Notebook: a nanobody against KdpE from Acinetobacter

Target, KdpE, the KDP operon transcriptional regulatory protein (possibly one domain of it): MPEQNVSTSSMTNVLIIDDETQIRKFLDIALRAQGYKTLLAENGQKGLEILALHGADLVILDLGLPDLDGAEVLAELRVWSHVPVIVLSVRSREEEKVKLLDAGAQ

Starting nanobody, numbered sequentially along the chain: QVQLVESGGGLVQPGGSLRLSCAASRSLSDAVFAGWYRQAPGKERESVASHFKTLGLFYADSVKGRFTISRDNAKNTVYLQMNSLKPEDTAVYYCTTKRRGAPDASWGQGTQVTVSS

Modelled complex:
Amino acid sequence: MPEQNVSTSSMTNVLIIDDETQIRKFLDIALRAQGYKTLLAENGQKGLEILALHGADLVILDLGLPDLDGAEVLAELRVWSHVPVIVLSVRSREEEKVKLLDAGAQ
Amino acid sequence: QVQLVESGGGLVQPGGSLRLSCAASRSLSDAVFAGWYRQAPGKERESVASHFKTLGLFYADSVKGRFTISRDNAKNTVYLQMNSLKPEDTAVYYCTTKRRGAPDASWGQGTQVTVSS
Repeated sequence: MPEQNVSTSSMTNVLIIDDETQIRKFLDIALRAQGYKTLLAENGQKGLEILALHGADLVILDLGLPDLDGAEVLAELRVWSHVPVIVLSVRSREEEKVKLLDAGAQ
Repeated sequence: QVQLVESGGGLVQPGGSLRLSCAASRSLSDAVFAGWYRQAPGKERESVASHFKTLGLFYADSVKGRFTISRDNAKNTVYLQMNSLKPEDTAVYYCTTKRRGAPDASWGQGTQVTVSS
């Protein structure tokens, strides 16, 4: 089984869980331009699997997922992870994107 | 850490059944995730069935209604019951588990399933 030494990554790894392709692509491009590495999931189940298998330093979670209530995704990942989570809601989605980009100058 | 050993694979005719077993070297009672993945020649590894501690069971669309994941904590074993097997189910099947607090999931070495007439 071929394996890379994943412990050598120095970049902050951000998991994006959002079912809207345009939002995922926007966040992917914006975060990578700020020096982050991204992992992408189009639904809650895949997001939880990626987090369990690969981990992440930050999760951006959309509550409007097609397969699961976003709050249920958050509750499940909190059983086994303390990873910081930024929650996107319909009302504050645009504002959260702006905040993330401003903070990404970090 | 945890060692996982898959067994139960083999050659089977279309429409047949197999039950895969994944024996763990340590207790699975604190496992927060268990799953089965498969990799066919020339393809990427894909999720087949998953068991999340709180959310329950999930299956790939291609196997829904035909495959069932389960586990027996007393035997430290995760199972995959595979019914109505098709040639496209041919792959190496891998078991994985994630324990609370572990940095990485554990993986087995895989067991070959071949569905052919």

Every structure and every change in binding below is computed from models; none of it has been tested at the bench.

Trial 1. The starting nanobody is the first baseline. Consider F to Y at position 58, in CDR2. In the baseline, F58 packs against the target's Q45 and L68. Relative to the baseline, the mutant's predicted affinity for the target is lowered, so F58 stays. The model gives no dependable placement for Y58, so the contacts do not say why adding a hydroxyl to the ring costs binding here.

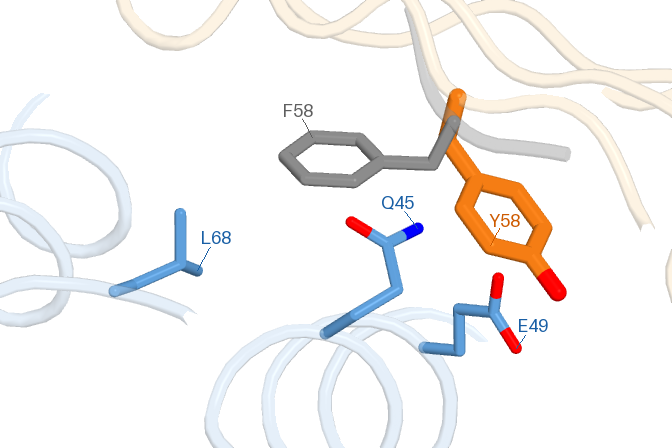
Close-up of F to Y at position 58, with the old side chain in gray, the new one in orange and the target's Q45, E49 and L68 in blue. Here and below, any dashes link polar atoms that lie close in one sampled model; the text follows the consensus of the predictions, so the two can differ.

Trial 2. The next mutation is A to M at position 34, in CDR1. A34 has no steady contact with the target. Bearing M34, the binder is predicted to bind the target more strongly, and this mutant becomes the baseline. M34 does not touch the target steadily either. The one new contact is made by the binder's K53, which now packs against the target's V79. Any benefit from the larger side chain is therefore probably indirect, and the contacts do not show how it arises.

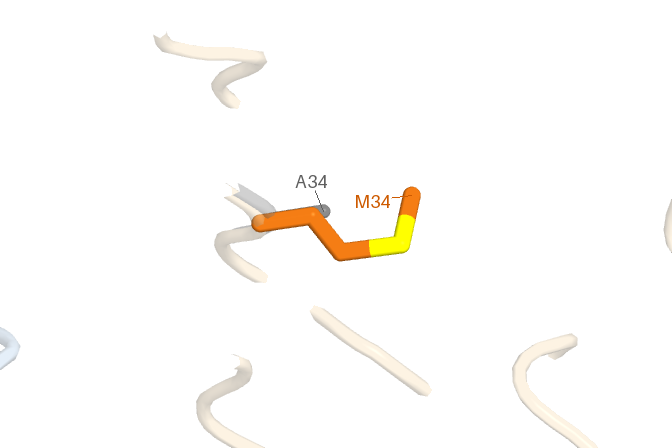
Close-up of A to M at position 34, where no target residue is close enough to be drawn.

Trial 3. Three mutations come together: V to I at position 32 in CDR1, and T to S at 54 and L to I at 55 in CDR2. V32 packs against the target's W80. T54 hydrogen-bonds to the target's E76 through both backbone and side chain, and L55 packs on E76 and adds a backbone hydrogen bond to it. Binder with V32I, T54S and L55I: a weaker predicted hit than the baseline, which is kept. All three new residues hold the old contacts. What disappears is nearby: the binder's K53 loses its backbone hydrogen bond to E76 and its packing on V79, and T96 no longer packs on L53. These losses may contribute, but no single mutation can be blamed.

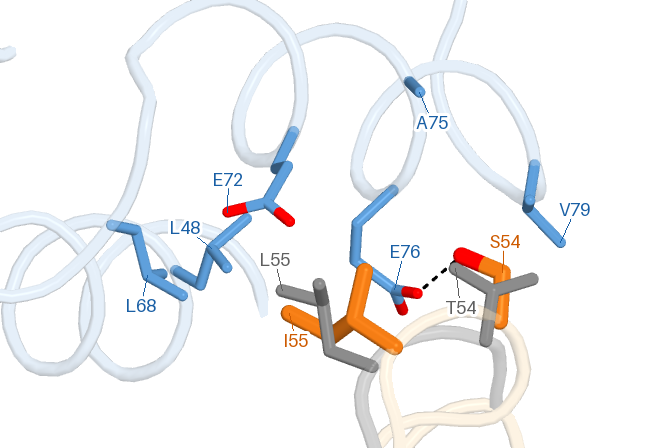
Close-up of L to I at position 55 and T to S at position 54, with the target's L48, L68, E72, A75, E76 and V79 drawn.

Trial 4. The binder is changed by L to H at position 55 and F to A at 58, both in CDR2, and by K to W at 98 in CDR3. L55 packs on the target's E76 and hydrogen-bonds to it through its backbone, F58 packs on Q45 and L68, and the K98 side chain hydrogen-bonds to the backbone of A52. What follows for predicted binding is a severe impairment, and the baseline is unchanged. None of the three new side chains is placed reliably. The mutant gives up nonpolar surface at 55 and 58 and a positive charge at 98, all at once, so the damage cannot be divided among them.

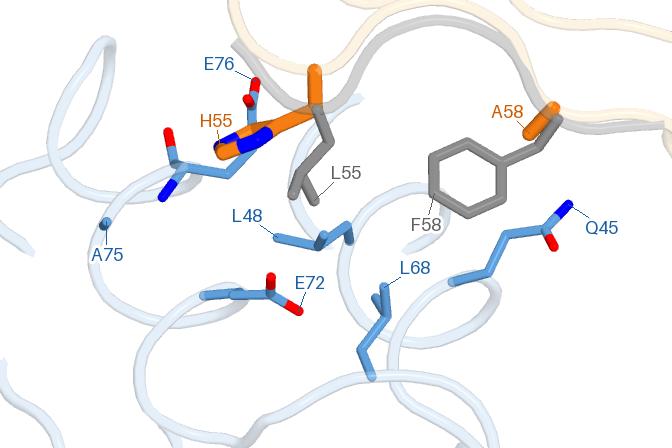
Close-up of L to H at position 55 and F to A at position 58, with the mutant laid onto the earlier design's pose and the target's Q45, L48, L68, E72, A75 and E76 drawn.

Trial 5. This mutant has F to I at position 52, in CDR2. F52 packs across the target's L48, E49 and E76. Once I52 is introduced, the predicted interaction between binder and target weakens greatly, and F52 is retained. The model cannot settle on a pose for I52. A likely reason is that isoleucine, smaller and without an aromatic ring, covers less of this surface.

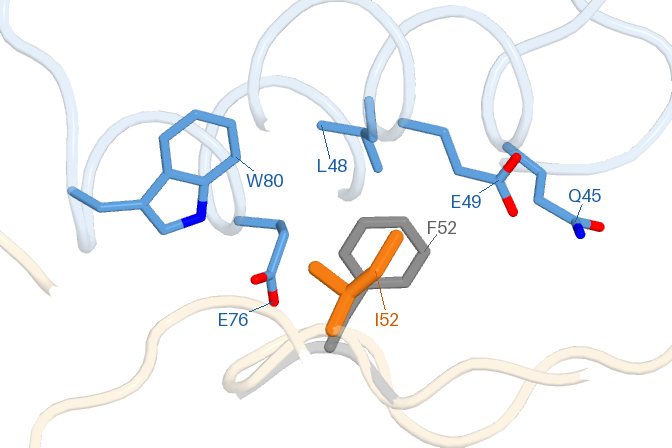
Close-up of F to I at position 52, with the mutant laid onto the earlier design's pose and the target's Q45, L48, E49, E76 and W80 drawn.

Trial 6. Flagging T to L at position 96, in CDR3, where T96 packs against the target's L53. The mutant is probably much looser than the baseline, by prediction, and is dropped. Leucine might look like a natural partner for L53, but L96 gets no trustworthy placement. Its extra bulk may not be accommodated, though the contacts cannot confirm that.

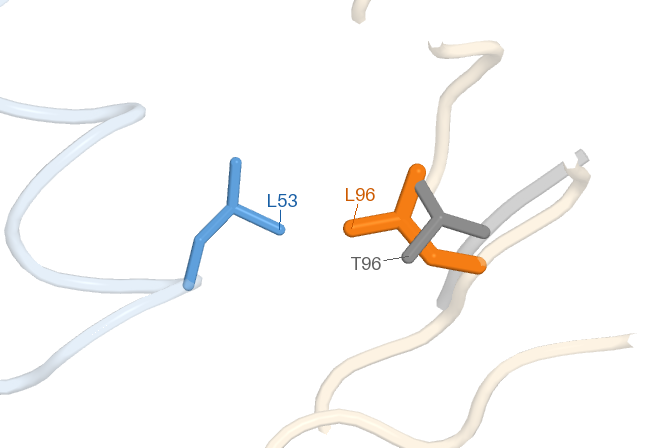
Close-up of T to L at position 96, with the target's L53 drawn.

Trial 7. Consider F to V at position 58, the CDR2 residue that packs on the target's Q45 and L68. Relative to the baseline, predicted affinity is lowered, and F58 stays again. V58 still packs on Q45 but loses L68. Elsewhere, the binder's V32 gains packing on V79 while R100 loses it. Valine probably offers too little surface to replace the ring, and it has no polar group to offer Q45 in exchange.

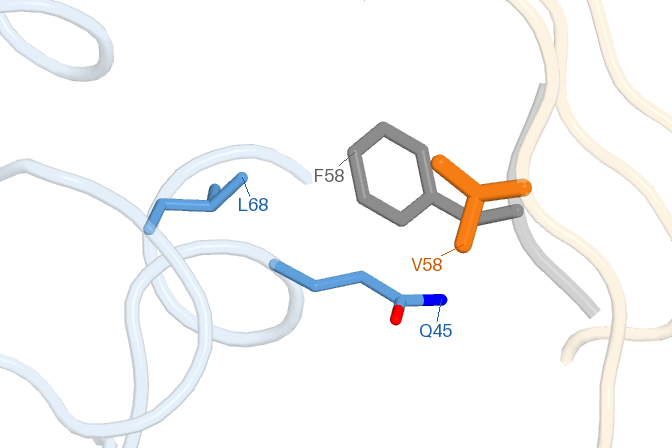
Close-up of F to V at position 58, with the target's Q45 and L68 drawn.

Trial 8. The mutation is L to D at position 55, in CDR2. L55 packs on the target's E76 and hydrogen-bonds to it through its backbone. Bearing D55, the binder is predicted to bind the target far less strongly, and the baseline holds. D55 has no reliable pose, but a negative charge brought close to the negative E76 would be expected to repel it.

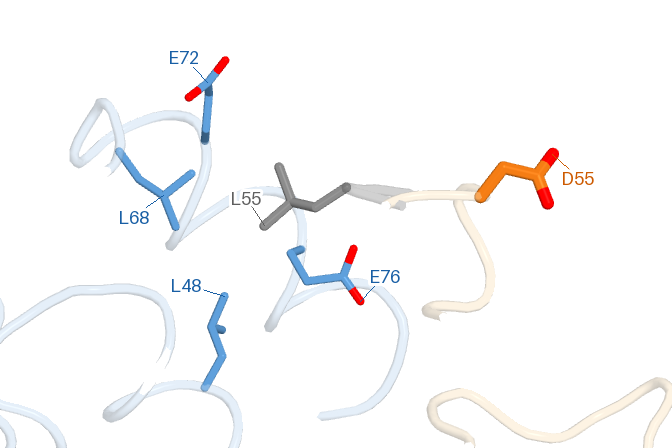
Close-up of L to D at position 55, with the mutant laid onto the earlier design's pose and the target's L48, L68, E72 and E76 drawn.

Trial 9. Position 52 returns, now F to K. F52 packs on the target's L48, E49 and E76, two of which are acidic. Binder with F52K: a much weaker predicted hit than the baseline, so F52 remains. K52 is not placed with confidence. A positive charge near two glutamates could have helped, so the result suggests that the aromatic, nonpolar surface matters more here.

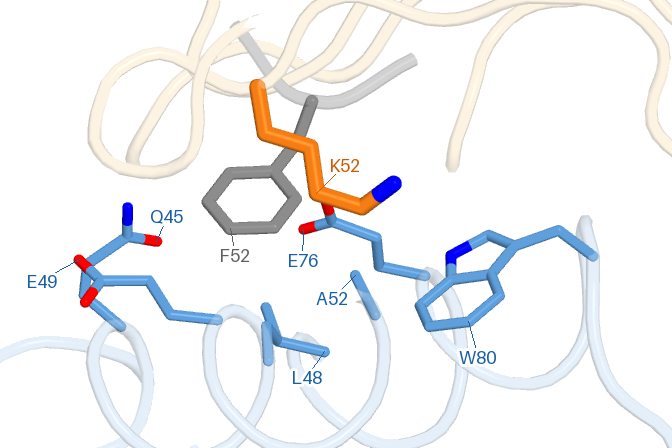
Close-up of F to K at position 52, with the target's Q45, L48, E49, A52, E76 and W80 drawn.

Trial 10. The binder is changed by K to I at position 53, in CDR2. K53 hydrogen-bonds to the target's E76 through its backbone and packs on V79. What follows for predicted binding is enhancement, and I53 joins the baseline. I53 keeps both contacts, while the binder's R100 loses its packing on V79. A nonpolar side chain is probably the better match for V79.

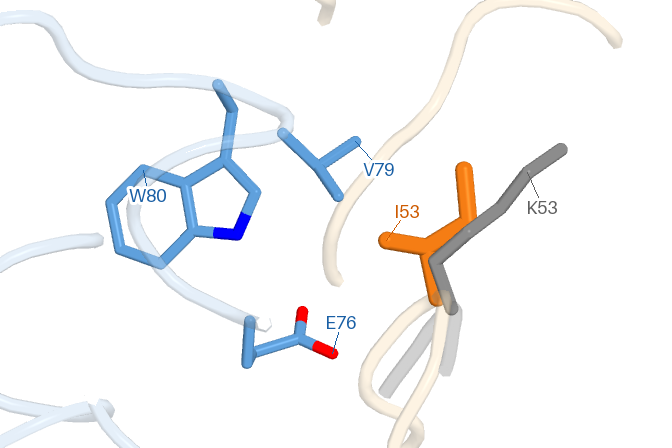
Close-up of K to I at position 53, with the target's E76, V79 and W80 drawn.

Trial 11. Three mutations are combined: V to Y at position 32 in CDR1, and F to Q at 52 and L to A at 55 in CDR2. V32 packs on the target's W80, and F52 on L48, E49 and E76. L55 packs on L68 and E76, with a backbone hydrogen bond to E76. Once all three are introduced, the predicted interaction weakens greatly, and the baseline is kept. None of the new residues has a dependable pose. Loss of nonpolar surface at 52 and 55 is a plausible cause, but the shares cannot be separated.

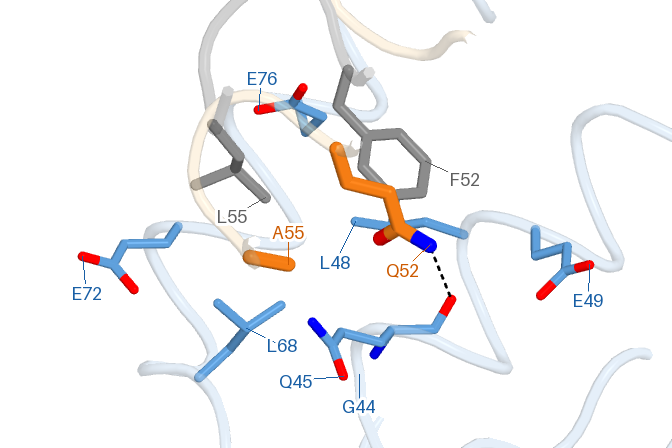
Close-up of F to Q at position 52 and L to A at position 55, with the target's G44, Q45, L48, E49, L68, E72 and E76 drawn.

Trial 12. Flagging F to W at position 33, in CDR1, where F33 packs on the target's E49, A52 and L53. The mutant is probably looser than the baseline, by prediction, and F33 stays. W33 still packs on A52 and L53 but not on E49. The larger ring system may simply fit this spot less well.

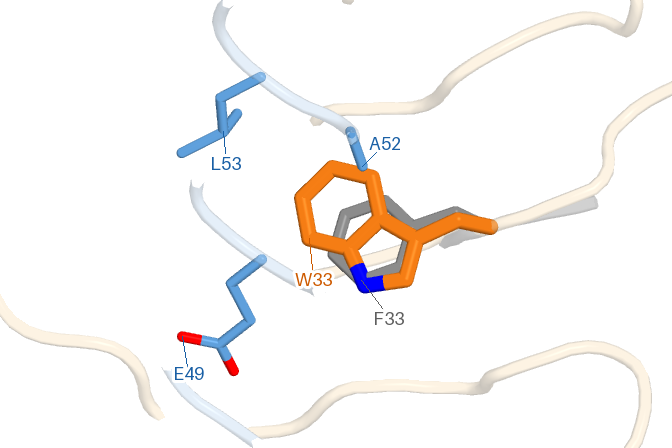
Close-up of F to W at position 33, with the target's E49, A52 and L53 drawn.

Trial 13. Consider F to L at position 52, the CDR2 residue packed on the target's L48, E49 and E76. Relative to the baseline, predicted affinity is lowered, and the mutant is not carried forward. L52 keeps only L48. Leucine is nonpolar but smaller and not aromatic, which probably explains the reduced coverage.

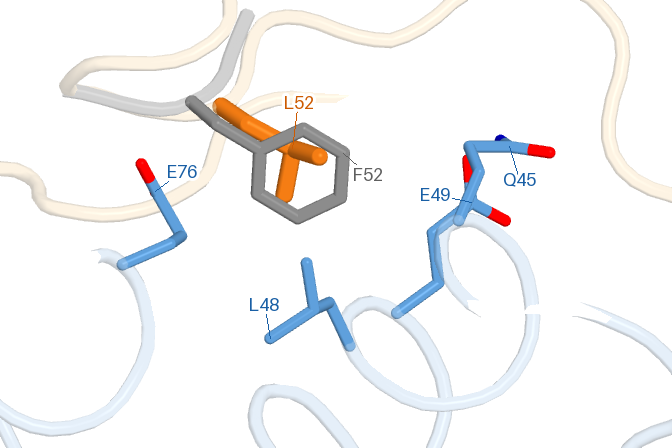
Close-up of F to L at position 52, with the target's Q45, L48, E49 and E76 drawn.

Trial 14. This mutant combines F to H at position 33 in CDR1, I to M at 53 in CDR2 and K to Y at 98 in CDR3. F33 packs on the target's E49, A52 and L53. I53 packs on V79 and hydrogen-bonds to E76 through its backbone, and the K98 side chain hydrogen-bonds to the backbone of A52. Bearing all three, the binder is predicted to bind the target far less strongly, and the baseline is unchanged. H33 now packs on A52 and W80, M53 keeps both of I53's contacts, and Y98 packs on A52 without the hydrogen bond. Histidine's greater polarity may hurt at 33, but the trio cannot be untangled.

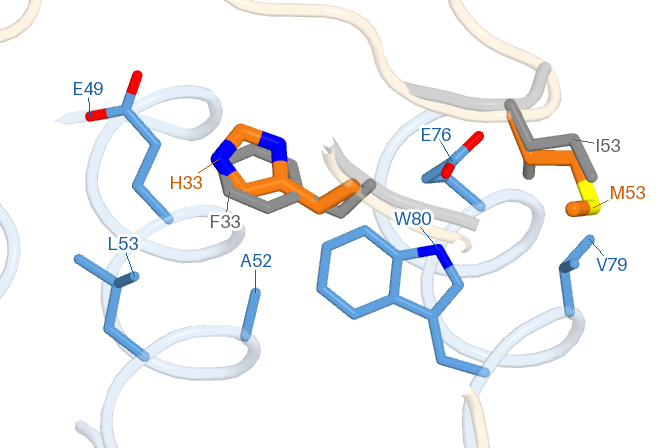
Close-up of F to H at position 33 and I to M at position 53, with the target's E49, A52, L53, E76, V79 and W80 drawn.

Trial 15. The mutation is D to V at position 104, in CDR3. D104 makes no steady contact with the target. Binder with D104V: a stronger predicted hit than the baseline, and the new baseline. V104 packs on the target's L53 and H54. The binder's A105 gains a backbone-to-backbone hydrogen bond with A52, and K98 trades its hydrogen bond to A52 for packing on W80. F33 loses L53. Replacing a charge with a nonpolar side chain probably suits the surface at L53.

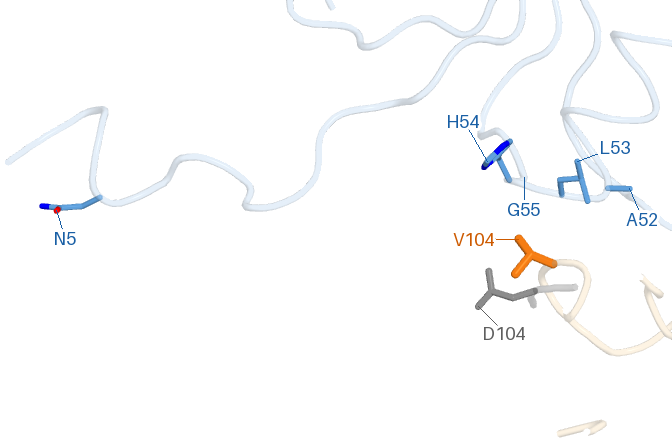
Close-up of D to V at position 104, with the target's N5, A52, L53, H54 and G55 drawn.

Trial 16. The binder is changed by F to L at position 33, in CDR1, where F33 now packs on the target's A52 alone. What follows for predicted binding is a severe impairment, so F33 is kept. L33 only grazes A52, although the binder's F52 gains packing on Q45. The smaller, non-aromatic side chain probably fills this spot poorly.

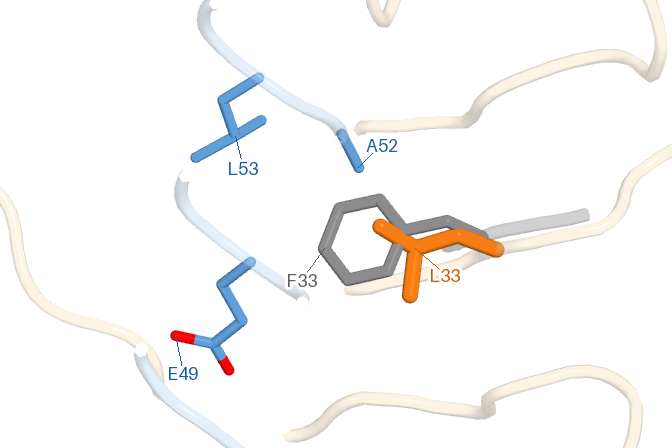
Close-up of F to L at position 33, with the target's E49, A52 and L53 drawn.

Trial 17. Three mutations arrive together: L to I at position 28 in CDR1, F to T at 58 in CDR2 and R to S at 99 in CDR3. F58 packs on the target's Q45 and L68, while L28 and R99 have no steady target contact. Once all three are introduced, the predicted interaction strengthens, and the mutant becomes the baseline. T58 loses L68 but packs on Q45 and hydrogen-bonds to it. The binder's F33 regains L53, F52 adds Q45, and S50 moves its hydrogen bond from E49 to Q45. I53 loses its backbone hydrogen bond to E76. I28 and S99 still make no steady contact. The polar match between T58 and Q45 may help, but the gain belongs to the trio.

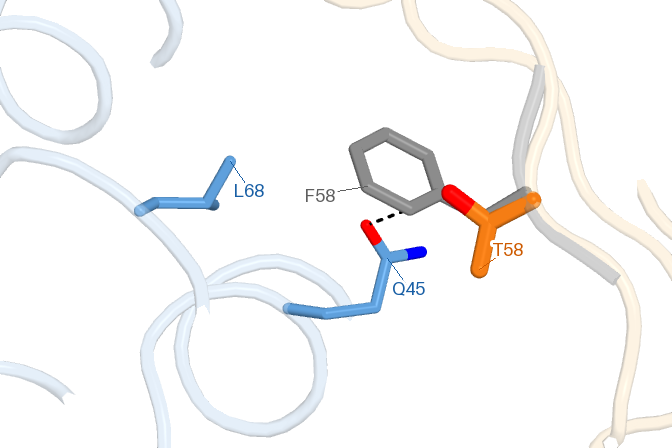
Close-up of F to T at position 58, with the target's Q45 and L68 drawn.

The last baseline is the best design overall, predicted to bind far more strongly than the starting nanobody. It carries L28I, A34M, K53I, F58T, R99S and D104V: QVQLVESGGGLVQPGGSLRLSCAASRSISDAVFMGWYRQAPGKERESVASHFITLGLTYADSVKGRFTISRDNAKNTVYLQMNSLKPEDTAVYYCTTKSRGAPVASWGQGTQVTVSS

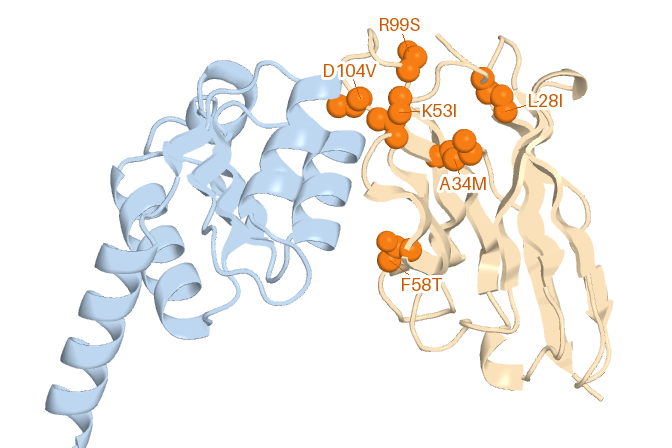
The whole final complex, with the target in pale blue, the binder in pale orange and the side chains that differ from the start as orange spheres.

What this target wants, as far as the predictions go, is a largely nonpolar binder face set against its L48, A52, L53, V79 and W80, with polar contacts to Q45, E49 and E76 around it.

Two aromatic residues carry much of that face. At position 52 the predictions favor F: I, L and K each weaken binding alone, and Q appears only in a losing trio. At 33 they also favor F, since W is worse and L much worse, while H is tested only in company. Position 55 favors L. D alone is strongly unfavorable beside the target's E76, and I, H and A all appear in losing combinations, where their own effects stay unknown.

Smaller nonpolar side chains suit two other places: I at 53, against V79, and V at 104, against L53 and H54. At 96 the modest T is preferred to L, a warning that more greasy bulk is not always better. At 58, Y and V each lose to F. T looks promising because it can hydrogen-bond to Q45, but it is tested only alongside two other mutations. K98 is best left alone for now, as W and Y there appear only in losing combinations.

Above all, the predictions advise against shrinking or charging position 52, and against placing a negative charge next to E76. M at 34 is a reminder that a residue with no steady target contact can still matter, even when the model does not show why.